# Side-chain changes in a minibinder against an archaeal exosome protein

The starting design is a minibinder of 74 residues with four helices, set against an exosome protein from a Nitrososphaerales archaeon.

Starting design: SKEEIREIKKEFKDKVREFAKKYKLSLAEAIKLAFANVESEEELEKLLKKYGYPIDDFIVEVALDLGIDVRELQ

Target: MNFSSIEITWLVHATENGDRIVKNLVELFLLSKDSIESYDLKGHFGNPILFHRARLTGDEADKFVYSLFSSLSDTNKKVLNLELSKYLDEHGALYIRIDKQSLCEGKVGMSEVDTIRIRLKPRSGLKPHKKLEYYRRLLS

In silico complex, binder last:
């Protein structure tokens, strides 16, 4: 596959139901619960926050990518395609941000705030135009 | 708007890099210094509240974008 790894991160605040987020990541995106690492952190004001990270490679990454792009609406794919450069970092990794509260309700939508942050890292050795061709195929 | 949110993140990341270089700090230390500036902290908190952006989500996302292990901020 064209991705070396997929990194998924999200925060859970003390007032949130983190189990609903995990449930829907498993059901909608086929994320393995065993891939999730969790860390108890203190926030800016000393408040408790729970940081979650999953890093997928190989077959798990392929299944997640397929499920993710199958779940995106045509409108979301068009926005990503039209504004693609705004969703890439300087290394050509693709960032997709899924609205966390919508996901709690079993719905998939994109947002810029309060998100499941998904970083899709392309395999090494791909030239920039080849990365773009691949992303556009996934979004078609 | 999402353009304004992206600009806020970019400006803050640039400030962190500038502080790290100027004061010879790690990026994690520079994040802490950038938030210790009272005037810019109050302005940033006001902007983040306007967009419903919790400060911890912003700090963590900036750290992740800069390649920092978020546990370094503890």
């Amino acid at each position: 596959m064209n991705f070396s790894s997929i990194e998924i991160t999200w925060l859970v605040h003390a007032t949130e139901n983190g189990d609903r987020i995990v449930k829907n990541l498993v059901e909608l995106f086929l994320l393995s619960k065993d891939s999730i690492e969790s860390y108890d952190l203190k926030g800016h004001f000393g408040n408790p926050i729970l940081f979650h990270r999953a890093r997928l490679t190989g077959d798990e990454a392929d299944k997640f990518v397929y499920s993710l792009f199958s779940s995106l609406s045509d409108t979301n794919k068009k926005v990503l395609n039209l504004e693609l450069s705004k969703y890439l970092d300087e290394h050509g990794a693709l960032y997709i941000r899924i609205d966390k509260q919508s996901l709690c309700e079993g719905k998939v939508g994109m947002s810029e705030v309060d998100t499941i942050r998904i970083r899709l890292k392309p395999r090494s050795g791909l030239k920039p135009h080849k990365k773009l061709e691949y992303y556009r195929r996934l979004l078609s | 708007s999402k353009e304004e949110i992206r600009e806020i993140k970019k400006e803050f990341k640039d400030k962190v890099r500038e502080f790290a270089k100027k004061y010879k700090l790690s990026l994690a230390e520079a994040i802490k210094l950038a938030f210790a500036n009272v005037e810019s902290e109050e302005e940033l908190e006001k902007l983040l509240k306007k967009y419903g952006y919790p400060i911890d989500d912003f700090i963590v996302e900036v750290a992740l974008d800069l390649g920092i292990d978020v546990r370094e901020l503890q």

Binder helix 4 lies across the target's strands, touching Leu11 and Phe51 and pairing acidic side chains with Arg97 and Arg117. Helices 2, 3 and 4 gather around the target's His44 loop. Helix 1 meets the target's Glu83, Lys86, Tyr87 and Glu112, and the binder's tail reaches target Tyr39 and Leu41.

Every structure and outcome described here is computed, and none is measured. Each mutant is made from and compared with the baseline, the best design up to that point.

1. With threonine in place of Pro54, just before helix 4, and tyrosine in place of Gln74, at the binder's end, the mutant comes out behind in the prediction. Thr54 rests on target His13, which the proline only grazed. Tyr74 spreads over target Leu41, Lys42, Gly43 and Ile49, but gives up the glutamine's hydrogen bond to the Lys42 backbone. Helix 1 also loses its salt bridges to target Glu83 and Lys86. The added packing may not repay these polar losses, though neither change can be blamed alone.

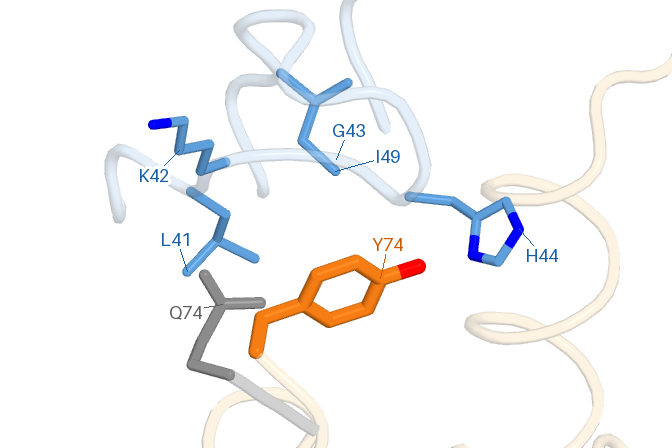
Tyrosine in place of Gln74 near target Leu41, Lys42, Gly43 and Ile49, with the old side chain gray, the new one orange and target residues blue. Throughout, dashed lines are the polar contacts of just the one model drawn; the text counts only contacts that most of the models share.

2. Proline in place of Val70, in the binder's tail, comes out ahead in the prediction. Both residues lie against target Phe51, but the neighboring binder Asp69 now forms a salt bridge with target Arg53. Proline restricts the backbone and may hold the tail in a shape that suits this pairing. Pro70 enters the baseline.

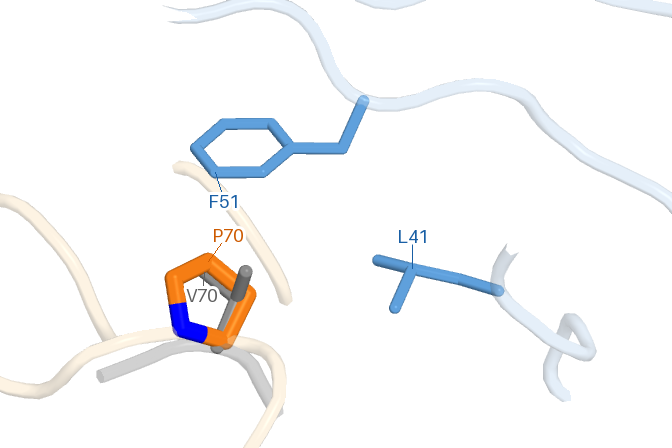
Proline in place of Val70, with target Leu41 and Phe51.

3. Glutamate in place of Arg6 in helix 1, together with glutamine in place of Arg71 in the tail, leaves the prediction about level. Position 6 loses its hydrogen bond to target Tyr87 and salt bridge to Glu112, and now faces Glu112 with a like charge. However, removing the arginines ends their like-charge approaches to target Lys86 and Arg53, and Gln71 still touches target Tyr39. Gains and losses may cancel, and neither change is kept.

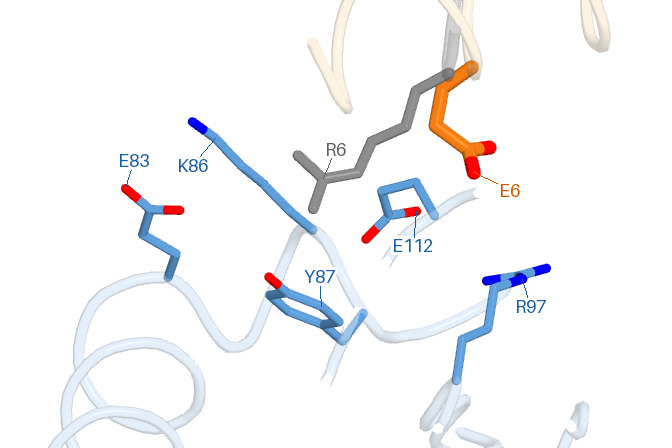
Glutamate in place of Arg6, with target Lys86, Tyr87 and Glu112.

4. A mutant with isoleucine in place of Lys9 in helix 1 and methionine in place of Tyr53, in the loop before helix 4, comes out roughly even. Ile9 removes a positive charge near target Arg97 but makes no lasting contact of its own. Met53 lies against target Val113 as the tyrosine did, so a long, flexible side chain seems an adequate substitute for the ring. The baseline stands.

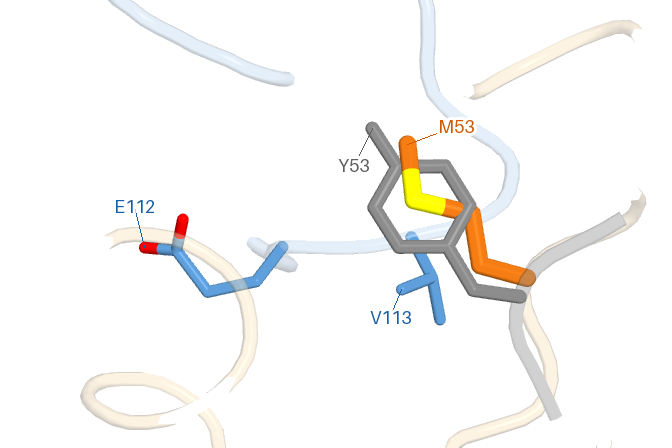
Methionine in place of Tyr53, with target Glu112 and Val113.

5. Leucine in place of Glu61, in helix 4, puts the design far behind in the prediction. The glutamate forms a salt bridge with target Arg97 and lies against Arg117, whereas leucine cannot pair with either charge and only brushes Arg117. Packing on target His44 and Phe45 also thins. This single change suggests that the arginine patch needs an acidic partner here, and Glu61 stays.

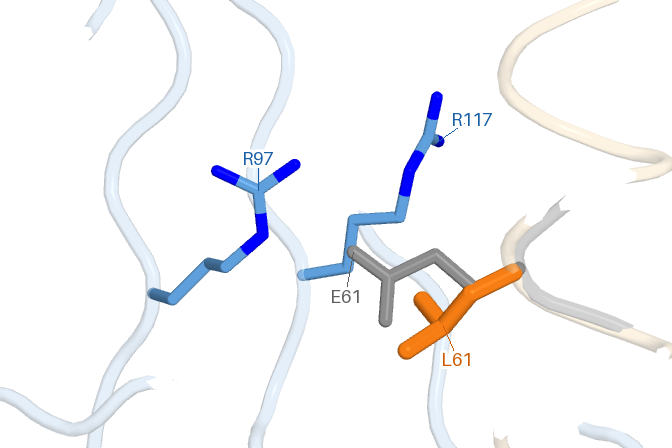
Leucine in place of Glu61, with target Arg97 and Arg117.

6. The prediction places a mutant with alanine in place of Ile5 and histidine in place of Arg6 behind the baseline. Both changes shorten side chains on helix 1. Ala5 loses the isoleucine's packing on target Glu112, while His6 gives up the bonds to target Tyr87 and Glu112 and scarcely reaches Lys86. Binder Lys2 also parts from target Glu83. The helix probably sits more loosely, and the pair is dropped.

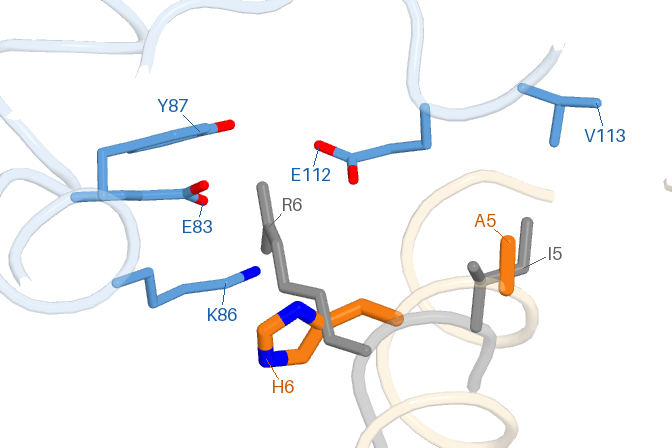
Histidine in place of Arg6 and alanine in place of Ile5, with target Lys86, Tyr87, Glu112 and Val113.

7. Arginine in place of Tyr53 and lysine in place of Asp69, both in binder loops, come out far behind in the prediction. The new arginine abandons target Val113 and brings its charge near target Arg97. Lys69 cannot keep the aspartate's salt bridge to target Arg53 and finds no stable partner. Each change adds positive charge toward a basic surface, so either could be costly. Neither is retained.

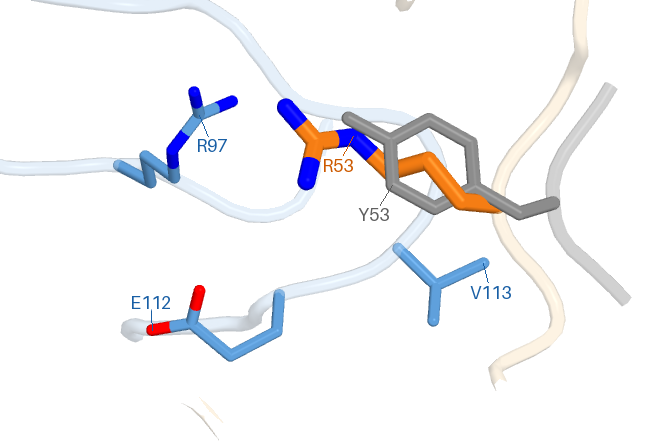
Arginine in place of binder Tyr53, with target Arg97, Glu112 and Val113.

8. With leucine in place of Glu41, in helix 3, the prediction hardly moves. Leucine still touches target His44 but cannot hydrogen-bond to it, and binder Ile55 and Ile59 lose their packing on that loop. The glutamate's hydrogen bond appears dispensable, though the contacts do not explain why these losses cost so little. The baseline keeps Glu41.

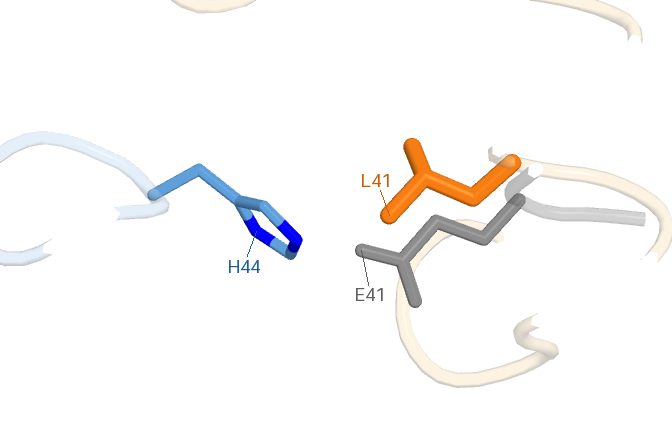
Leucine in place of binder Glu41, with target His44.

9. Isoleucine in place of Lys9, this time alone, comes out about level. Again the like charge near target Arg97 disappears and Ile9 finds no regular partner. Binder Arg6 now approaches Arg97 instead and loses its hydrogen bond to target Tyr87, so the repulsion may simply have moved. Lys9 remains.

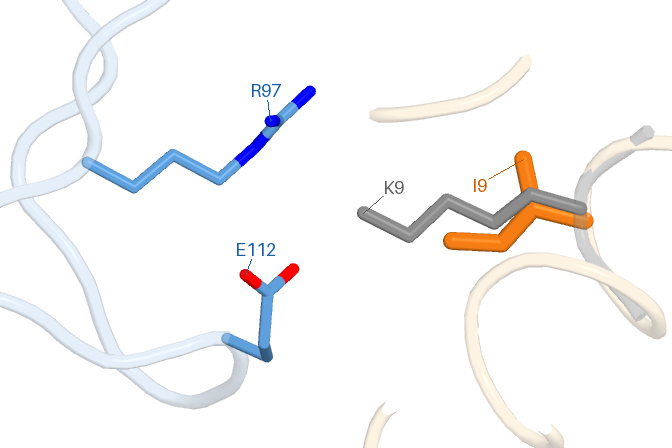
Isoleucine in place of Lys9, with target Arg97 and Glu112.

10. Lysine in place of Glu7 in helix 1 and asparagine in place of Asp57 in helix 4 bring the design out ahead in the prediction. Position 7 has no consistent target contact in either form. Asp57 sits uncomfortably near the like charge of target Asp114, whereas neutral Asn57 packs against that residue and hydrogen-bonds to it, while keeping the contacts with target Leu11 and His13. The asparagine is the likelier cause, although it is not tested alone. Both changes join the baseline.

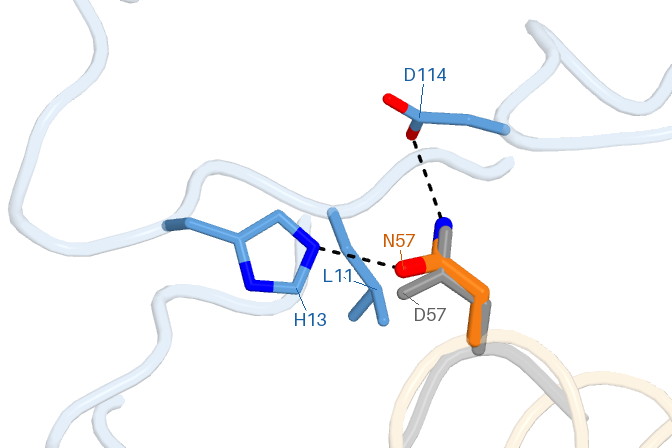
Asparagine in place of Asp57, with target Leu11, His13 and Asp114.

11. Combining tyrosine in place of Arg6 with serine in place of Phe35, in helix 2, leaves the mutant far behind in the prediction. Tyr6 leans on target Glu112 without the arginine's salt bridge or its hydrogen bond to target Tyr87. The small serine hardly reaches target His44, which the phenylalanine covered. The whole binder shifts, and its Lys2 trades target Glu83 for Asp99. Weakening two separate parts of the interface may allow this movement, and both changes are discarded.

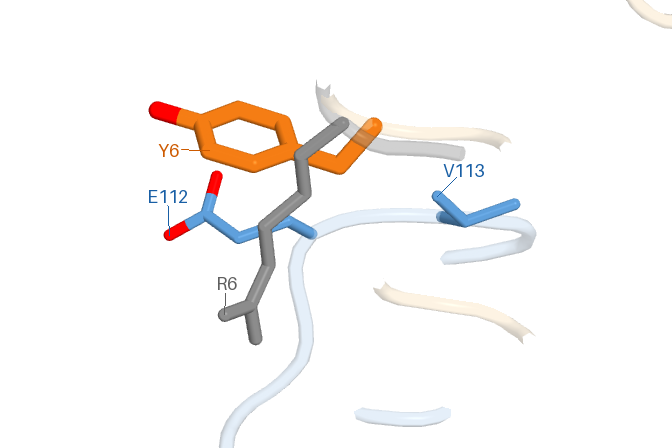
Tyrosine in place of Arg6 near target Glu112 and Val113, with the old binder laid onto the new pose.

12. Tryptophan in place of Phe35, with glutamate in place of Pro70, comes out far behind. Trp35 still meets target His44, but binder Glu41 loses its hydrogen bond there. Glu70 stays on target Phe51 and takes over the salt bridge to target Arg53 from binder Asp69. Since much of the contact survives, the size of the drop is not obvious from it. Crowding by the larger ring or a less constrained tail could contribute. The baseline is unchanged.

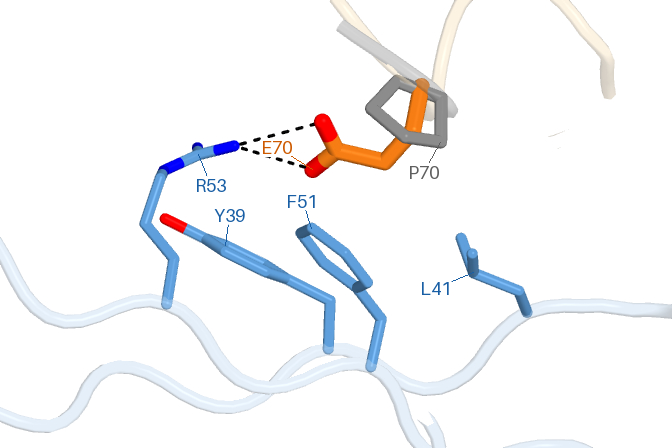
Glutamate in place of Pro70, with target Phe51 and Arg53.

13. Phenylalanine in place of Ile31, in helix 2, comes out neither ahead nor behind. Neither side chain keeps in contact with the target, so the extra bulk apparently offers the interface nothing. Ile31 stays.

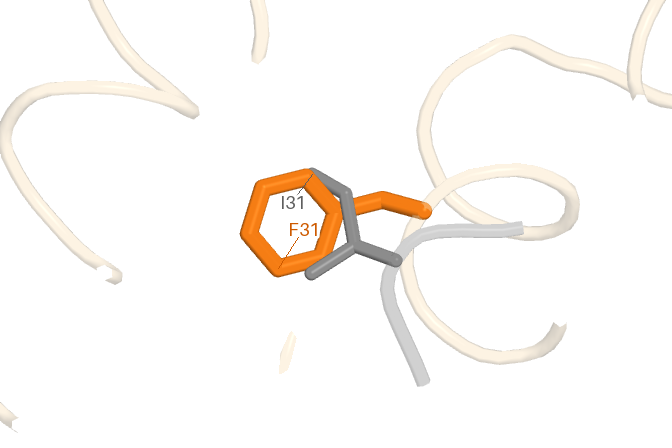
Phenylalanine in place of Ile31, with no target residue near enough to be drawn.

14. With glutamate in place of Lys2 in helix 1 and valine in place of Pro70, the design falls behind in the prediction. The charge reversal breaks the salt bridge to target Glu83 and sets an acid beside target Glu112. Val70 still touches target Phe51, but binder Asp69 again lacks its bridge to target Arg53. Mutant 2 already favors proline over valine, so the separate cost of Glu2 is uncertain. Neither change is adopted.

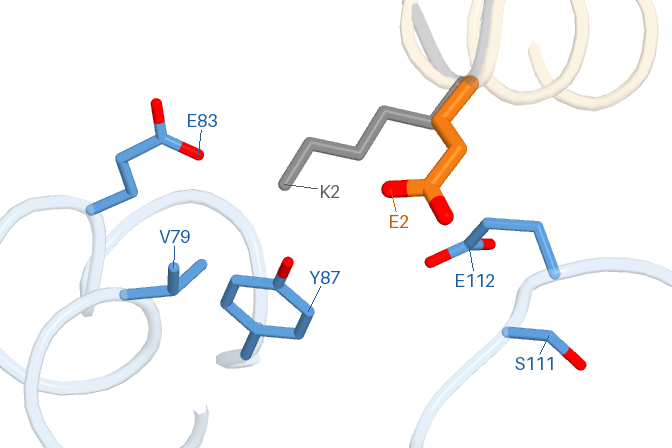
Glutamate in place of Lys2, with target Glu83, Tyr87 and Glu112.

15. A mutant carrying leucine in place of Phe35 and aspartate in place of Glu61 comes out ahead in the prediction. Leu35 preserves the packing on target His44. Asp61 no longer lies against target Arg117 but keeps the salt bridge to Arg97, which suggests, alongside mutant 5, that charge matters more than length here. Binder Glu45 also gains contact with target Phe45. The credit cannot be divided, and both changes pass into the baseline.

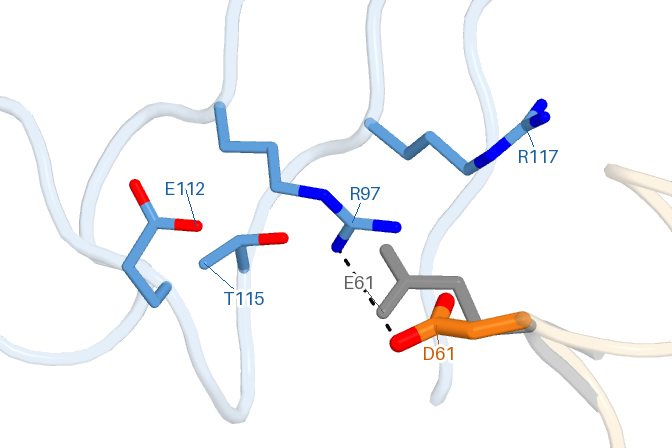
Aspartate in place of Glu61, with target Arg97 and Arg117.

16. Valine in place of Tyr53 and aspartate in place of Asn57 come out behind. Val53 still reaches target Val113, although with a smaller side chain. Asp57 keeps its contacts with target Leu11 and His13 but exchanges the hydrogen bond to Asp114 for a like-charge approach. This agrees with mutant 10, though the valine may share the blame. The baseline holds.

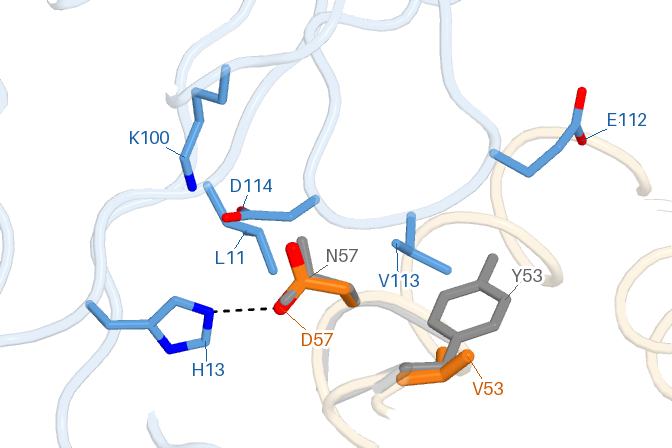
Aspartate in place of Asn57 and valine in place of Tyr53, with target Leu11, His13, Val113 and Asp114.

17. On its own, leucine in place of Tyr53 comes out behind in the prediction. It touches target Val113 as tyrosine does, but binder Asn57 no longer packs against target Asp114, and binder Arg6 and Glu41 lose some packing too. Because methionine is tolerated while leucine and valine appear in mutants that fall behind, reach may matter more here than hydrophobicity alone. Tyr53 is retained.

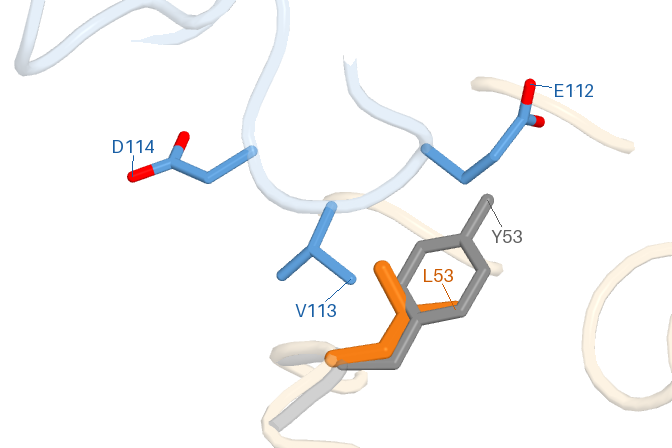
Leucine in place of Tyr53, with target Glu112, Val113 and Asp114.

18. For glutamine in place of Arg6, the prediction is essentially unchanged. Gln6 hydrogen-bonds to target Glu112 and avoids the like charge of Lys86, but loses the link to Tyr87. Binder Lys2 appears to compensate by touching Tyr87 and forming a salt bridge with Glu112. Arg6 stays in the baseline.

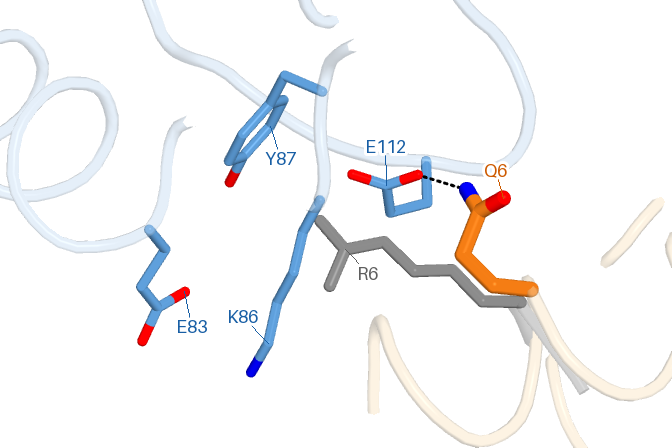
Glutamine in place of Arg6, with target Lys86, Tyr87 and Glu112.

The best design is mutant 15, which carries Lys7, Leu35, Asn57, Asp61 and Pro70. It comes out far ahead of the starting design in the prediction, and its interface is modelled with confidence.

Final design: SKEEIRKIKKEFKDKVREFAKKYKLSLAEAIKLALANVESEEELEKLLKKYGYPIDNFIVDVALDLGIDPRELQ

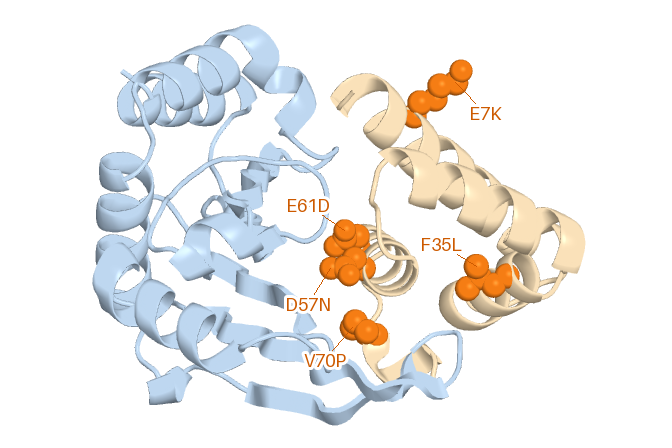
The final complex, with the target pale blue, the binder pale orange and the side chains that differ from the start as orange spheres.

The predictions favor an interface carried by helix 4, with charges matched to their immediate neighbors. The clearest preference is for an acid at binder position 61, opposite target Arg97, while neutral asparagine appears to suit position 57, beside target Asp114. Binder Ile55, Ile59, Val60 and Leu64 supply nonpolar packing, Asp56 hydrogen-bonds to the target's His44 loop, and Asp65 pairs with target Arg117. These six are never varied, so their importance is inferred from contacts alone.

Around that helix, the predictions favor proline at binder position 70 over target Phe51, with Asp69 free to pair with target Arg53. Position 53 seems to need a long, uncharged side chain such as tyrosine or methionine against target Val113, and position 35 a nonpolar one such as leucine or phenylalanine against target His44. Binder positions 6, 9, 31 and 41 accept some substitutions without gain. The clearest changes to avoid are leucine at 61 or 53 and a return to valine at 70. Paired changes also caution against new positive charges facing the target's arginines, acids beside its Asp114, serine or tryptophan at 35, and shortening binder residues 5 and 6 together.